# A nanobody against an RNase H type-1 domain protein

A tryptophan sits in a helix of the target, an RNase H type-1 domain-containing protein from Phenylobacterium. With its nonpolar neighbors it forms a hydrophobic patch, bordered by a loop rich in acidic residues.

Target sequence: MSKTTRIWTQSSYHPAFKCGGWAYVRDDASGVSGQAGGDRYTTPVRMALTGLITALKEAPKGAVAIHTDNAEVVRVGAMLAKGLQPQGDEAPEDDLDLWAQLAAALPGRPATFARSGPDPKTPNAFAGAWADLARDKANAKGVFSSAIPKPNLAKVAGL

Starting nanobody: QVQLQESGGGLVQAGGSLRLSCAASGRTLSLYRMGWFRQAPGKEREFVAAISWSSGRTNYADSVKGRFTISRDNAKNTVYLQMNSLKPEDTAVYYCAAGDRNVPFLSFNYWGQGTQVTVSS

Structure prediction before any mutation:
């Protein structure tokens, strides 16, 4: 039997320094995993997309339920999952490289998108805290990504 | 509709620079999302860089970040690709492309004829 993969991703952005972070928690047939990363001279949408794309690249095949803090990622991602794309005034103007990567990661799997914030009863609170830490680290060190340690993942609520 | 013509390709040694131009006619570039793509022999066409309609925000493939710069001059109706620190793997035919508002946002429906860039070691 296949288990639906569940992904919770959050992003964080500091507008004064233009640095950002992202983190995800993924629960799949292999158990719970997660990553965090960040960048300088970035945007909120780029961080949200980067985190989600990273989570999807390592996800097993099959259905995926995606929870993200970004409303545009929910709206456009849900369209992309159905093989549709926005046009005209509803279309994203920027970040086409990452939108194309998301579009390439979704075919061949049922995917659902829900918008969720850092609710302490879900893994989003954990991902949000790690996204904040990653934002600050990226401000100091530039672009990076790394696995969230297993002892930290053992503390995720709401799984 | 819009017609696109690339220029500026050529042969260059590794580590060198080239600047590609894409002149548009028939329509103003401000009506279009603009991009550069490339195709090496035996490979599929790949995205290189894009510049948004109005904001001027730019996006790059990971393989060219920090080395290539896309820009637009609306007064000259021209898009540029500045290519620095060129590597042999950058060898390809480079295409300028435009996408209007009537196509899906990841699609480009107008293409130039291409210009050859060859980077020797």

Numbering is sequential along each chain and follows no antibody scheme. All structures and effects described here come from computational prediction, and real binding may differ.

The tryptophan is target Trp99, and the binder's CDR3 rests Phe105 and Leu106 against it. CDR3 also follows the target loop from Gln85 to Asp89, while CDR2 meets the acidic run of Glu93, Asp94 and Asp95. Each mutant is compared with its parent, the best design so far.

## P104G

Binder Pro104, in CDR3, lies against target Gln85. The P104G mutant is predicted to bind better and becomes the parent.

Glycine only grazes target Gln85, Pro86 and Gln87, but binder Asn102 gains a backbone hydrogen bond to Gln87. Removing the proline ring probably lets CDR3 settle along the target loop.

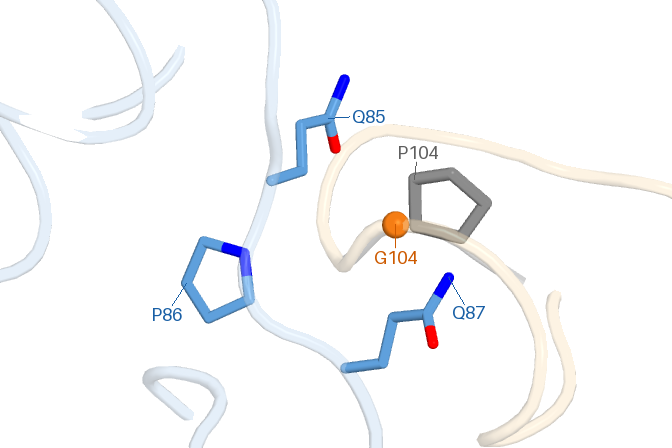
P104G beside target Gln85, Pro86 and Gln87, with the old side chain gray, the new residue orange and the target blue. Throughout, dashed lines are the polar contacts of just the one model drawn; some don't hold up in repeat predictions, and the text doesn't count them.

## R33D and G104Y

Binder Arg33, in CDR1, hydrogen-bonds to the backbone of target Pro92 and touches Leu96, while binder Gly104 skims the loop. Predicted affinity after R33D and G104Y is sharply reduced, and the parent stays.

No reliable complex emerges. Aspartate may be repelled by the acidic site, or tyrosine may crowd the loop.

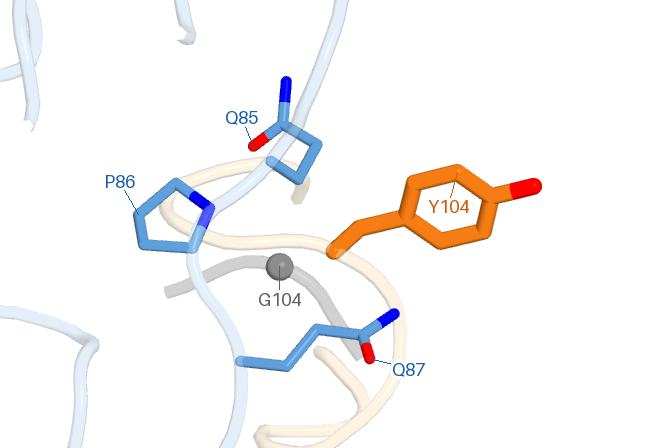
G104Y beside target Gln85, Pro86 and Gln87.

## S55G and L106W

Binder Ser55, in CDR2, brushes target Glu93. Binder Leu106 packs against target Gln85, Trp99 and Ala100, with a backbone hydrogen bond to Gln85. S55G with L106W is computed to be strongly unfavorable and is discarded.

The binding geometry becomes uncertain. Leucine has more contacts to lose, which makes the bulky tryptophan the likelier cause.

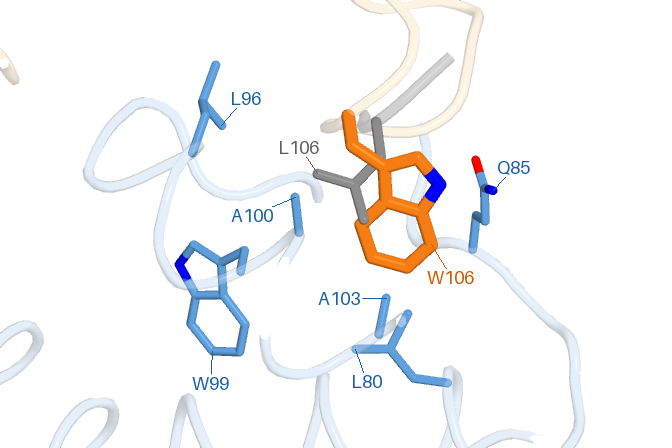
L106W among target Gln85, Trp99 and Ala100.

## N59I and L106Y

Binder Asn59, in CDR2, hydrogen-bonds to the target backbone at Asp95 and Leu96, and binder Leu106 rests on target Trp99. The N59I/L106Y mutant is predicted to bind far worse and is dropped.

It cannot be placed with confidence. Isoleucine lacks the hydrogen-bonding amide, and tyrosine needs more room than leucine; either could be responsible.

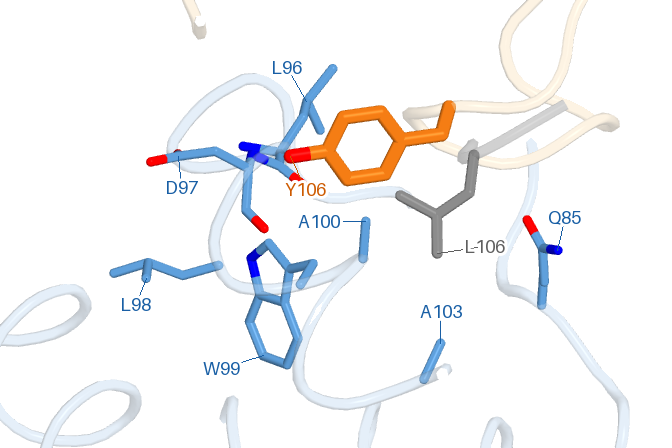
L106Y overlaid on the parent's pose, near target Leu96, Trp99 and Ala100.

## S52N and S107Q

Binder Ser52 in CDR2 and Ser107 in CDR3 scarcely reach target Glu93 and Gln85, respectively. Modelled affinity improves after S52N and S107Q, and both are carried forward.

Asn52 hydrogen-bonds to the Glu93 backbone, while Gln107 remains marginal. Asparagine's longer reach plausibly helps, though neither mutation is tested alone.

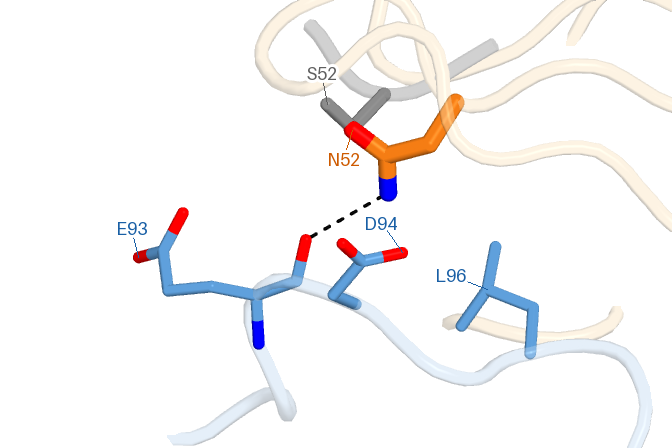
S52N beside target Glu93, Asp94 and Leu96.

## R101H and L106W

Binder Arg101, in CDR3, hydrogen-bonds to the backbone of target Gly88 and forms a salt bridge with Glu93. Binder Leu106 contacts target Gln85, Leu96, Trp99 and Ala100. R101H with L106W is predicted to be highly unfavorable, so the parent stands.

No dependable arrangement is found. Histidine, short and mostly neutral, is unlikely to keep the salt bridge, and a second loss involving Trp106 suggests crowding.

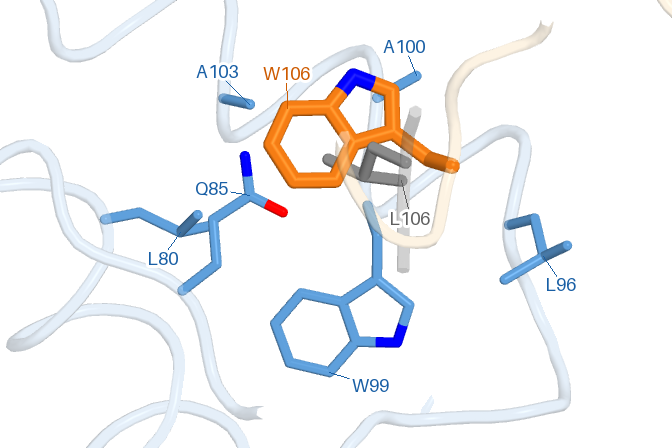
L106W among target Leu80, Leu96, Trp99 and Ala103.

## G104L and F105E

Binder Gly104 touches little, but Phe105 nestles among target Val76, Gln85, Pro86, Ala91, Pro92, Leu96 and Trp99. The G104L/F105E mutant is expected to bind much worse and is set aside.

Its contacts cannot be assigned reliably. Burying a carboxylate in this largely nonpolar pocket should be costly, and leucine at 104 may add strain.

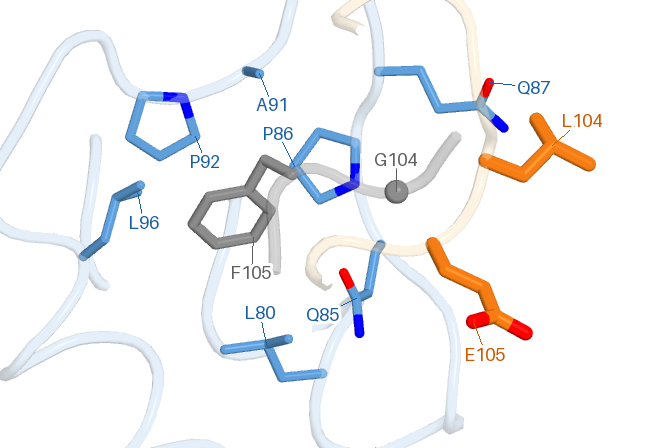
F105E and G104L overlaid on the parent's pose, near target Gln85, Pro86, Pro92 and Leu96.

## N52F and F108Y

Binder Asn52 hydrogen-bonds to the backbone of target Glu93, while Phe108 in CDR3 has no lasting contact. Predicted affinity rises after N52F and F108Y, making this the parent.

Phe52 lies against target Glu93 and Leu96, and Tyr108 just reaches Leu96. Binder Ser55 gains a hydrogen bond to Glu93, while binder Arg33 loses its packing with Leu96. Aromatic cover for that leucine may outweigh the lost interactions.

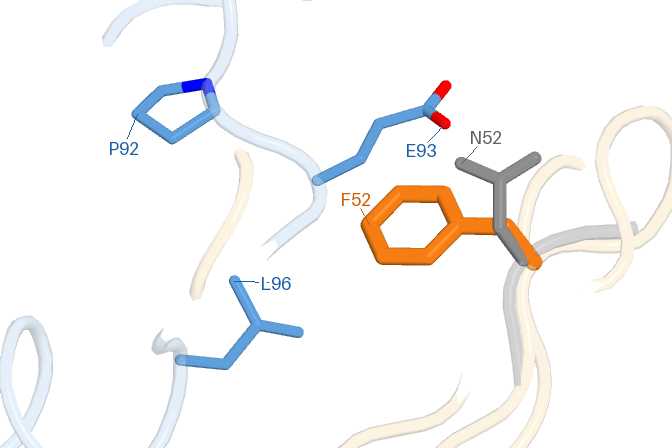
N52F near target Pro92, Glu93 and Leu96, with the earlier binder overlaid on the mutant's pose.

## N59L and G104S

Binder Asn59 now hydrogen-bonds to the target backbone at Glu93, Asp95 and Leu96, and binder Gly104 still skims the loop. N59L with G104S is modelled as strongly unfavorable and is not kept.

The pose is unresolved. As with isoleucine, a nonpolar residue at 59 cannot satisfy those backbone groups, although serine may share the blame.

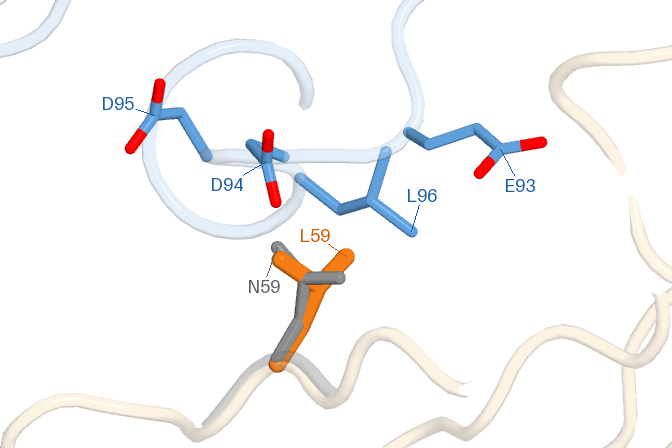
N59L overlaid on the parent's pose, beside target Glu93 through Leu96.

## F52L and F105L

Binder Phe52 covers target Glu93 and Leu96, and binder Phe105 fills the pocket beside target Trp99. The F52L/F105L mutant is predicted to bind far worse and is dropped.

No trustworthy complex results. Leucine is also nonpolar, so the size or flatness of at least one ring seems to matter.

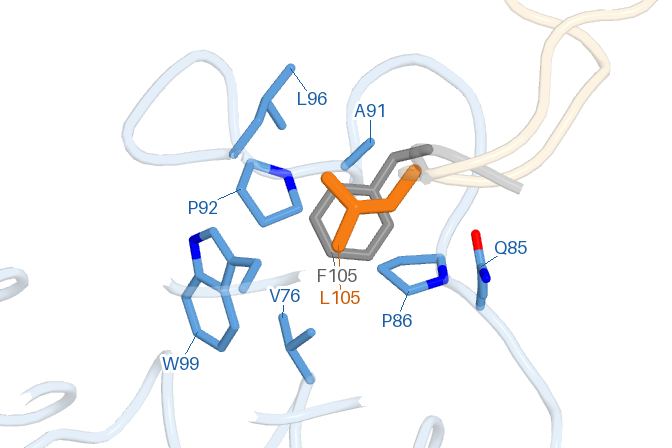
F105L among target Val76, Pro86, Pro92, Leu96 and Trp99.

## N102T and G104N

In CDR3, Asn102 makes a backbone hydrogen bond to target Gln87, which Gly104 also grazes. Computed affinity falls steeply after N102T and G104N, and the parent remains.

Asn104 touches and hydrogen-bonds to target Gln85, but Thr102 loses contact. Binder Tyr32 leaves target Gly88, and binder Ser55 loses its bond to target Glu93. Binder Arg57 and Arg101 gain salt bridges to Glu93, while binder Asp62 nears the like-charged target Asp39. The new contacts apparently cannot repay this wider rearrangement.

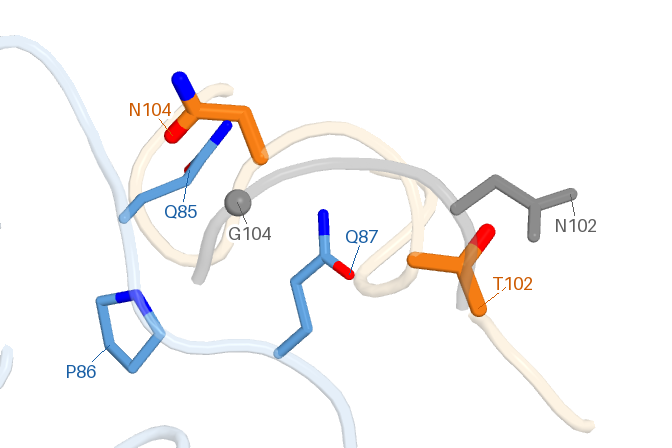
G104N and N102T beside target Gln85, Pro86 and Gln87.

## Y32N and Q107E

Binder Tyr32, in CDR1, rests on target Gly88 and hydrogen-bonds to its backbone. Binder Gln107 now leans on target Gln85. Y32N with Q107E is predicted to be favorable, and both are retained.

Asn32 has no steady contact and Glu107 only brushes Gln85, so their own contacts do not explain the gain. Binder Arg101 acquires a backbone-to-backbone hydrogen bond with Gly88, perhaps because the ring's removal makes room.

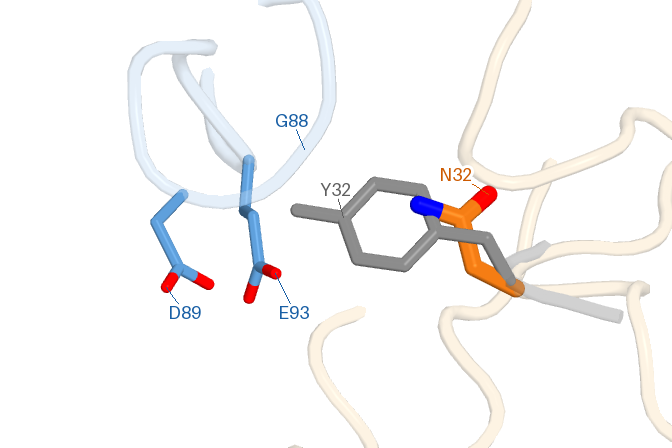
Y32N near target Gly88, Asp89 and Glu93.

## N102T and G104N in the new parent

Binder Asn102 still bonds to target Gln87, with binder Gly104 close by. The N102T/G104N mutant is again expected to bind far worse and is discarded.

Asn104 packs against target Gln85 and Thr102 disengages. Binder Arg101 loses its backbone bond to target Gly88, and binder Phe105 loses both its contact with target Val76 and its backbone bond to Gln85. The pair appears to unseat CDR3.

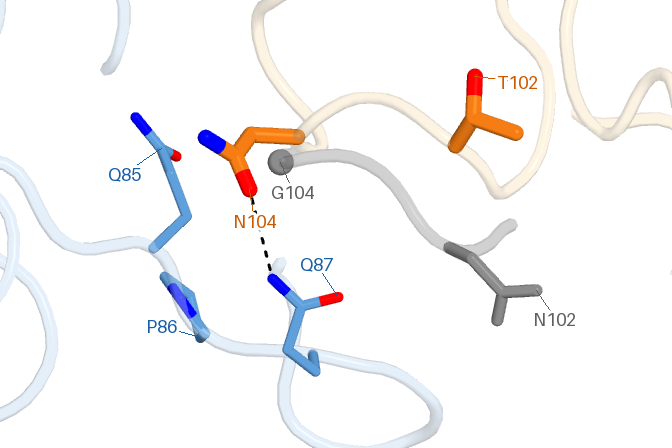
G104N and N102T with target Gln85 through Gln87.

## R57F and L106Y

Binder Arg57, in CDR2, lies along target Glu93 and forms a salt bridge with Asp94, while binder Leu106 meets target Trp99 and Ala100. Predicted affinity after R57F and L106Y is greatly reduced, so neither is kept.

The mutant has no clear placement. Losing the charge pair and crowding the helix are both plausible causes.

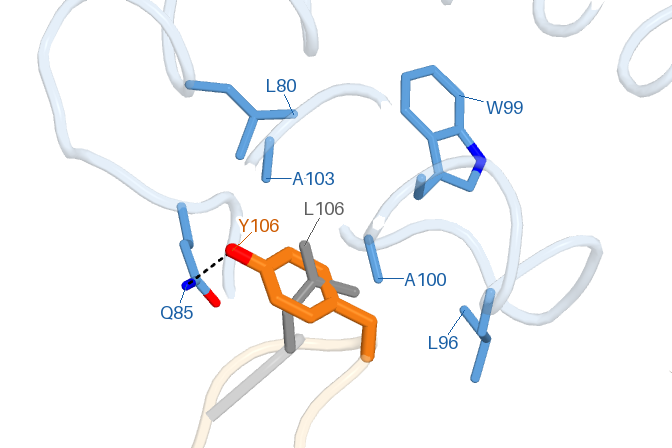
L106Y among target Gln85, Trp99 and Ala100.

## R57Y and L106F

Binder Arg57 and Leu106 begin with those same contacts. R57Y with L106F is computed to be very unfavorable, and the parent stands.

The geometry is again doubtful. Every aromatic tried at 106 accompanies a large loss, which suggests limited room, but each comes with another mutation, here one that removes a positive charge.

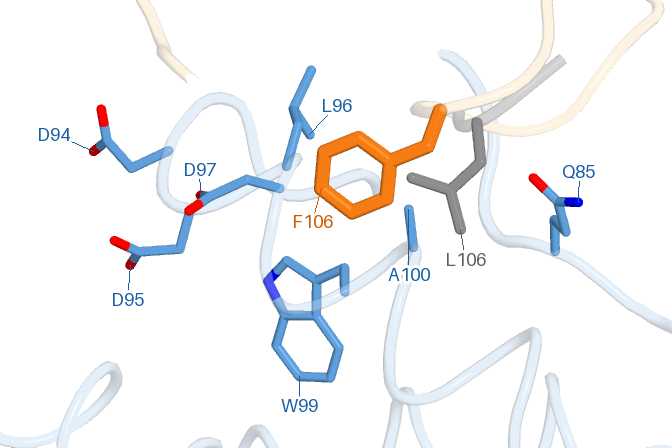
L106F overlaid on the parent's pose, near target Leu96, Trp99 and Ala100.

## N32Q and R57K

Binder Asn32 has no stable partner, and binder Arg57 pairs with target Asp94. The N32Q/R57K mutant is predicted to bind better and is kept.

Gln32 hydrogen-bonds to the backbone of target Gly88, while Lys57 preserves the salt bridge but no longer packs against target Glu93. Glutamine's extra length may supply the gain, though lysine could contribute.

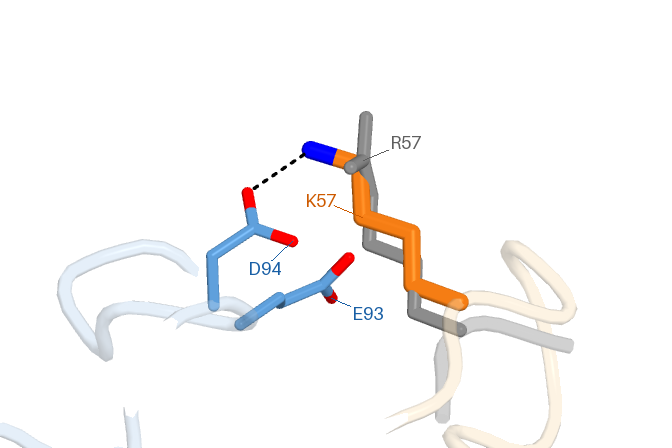
R57K beside target Glu93 and Asp94.

## What the target wants from a binder

The best design carries Y32Q, S52F, R57K, P104G, S107E and F108Y. Its interface is modelled with confidence, and it is predicted to bind far better than the starting nanobody.

Final sequence: QVQLQESGGGLVQAGGSLRLSCAASGRTLSLQRMGWFRQAPGKEREFVAAIFWSSGKTNYADSVKGRFTISRDNAKNTVYLQMNSLKPEDTAVYYCAAGDRNVGFLEYNYWGQGTQVTVSS

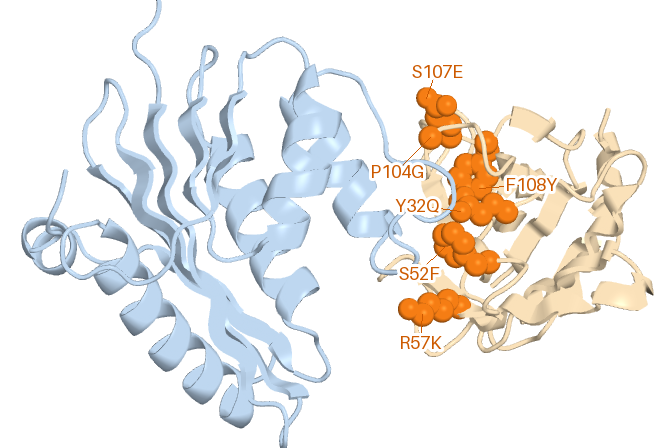
The final complex, with the target pale blue, the binder pale orange and side chains that differ from the start as orange spheres.

The predictions favor a closely fitted hydrophobic center, with binder Phe105 in the pocket beside target Trp99 and binder Leu106 against the helix. Glycine at 104 suits a CDR3 whose Arg101 and Asn102 make backbone hydrogen bonds along the target loop, joined by a glutamine side chain at 32.

In CDR2, they favor phenylalanine at 52 over target Leu96, asparagine at 59 for the exposed backbone, and a positive charge at 57 opposite target Asp94. Binder positions 107 and 108 seem peripheral.

They disfavor aromatics at 106 or 57, a smaller or charged residue at 105, side chains at 104, nonpolar residues at 59 and an acid at 33. Only P104G is tested alone, so the other preferences are inferred from paired mutations and modelled contacts.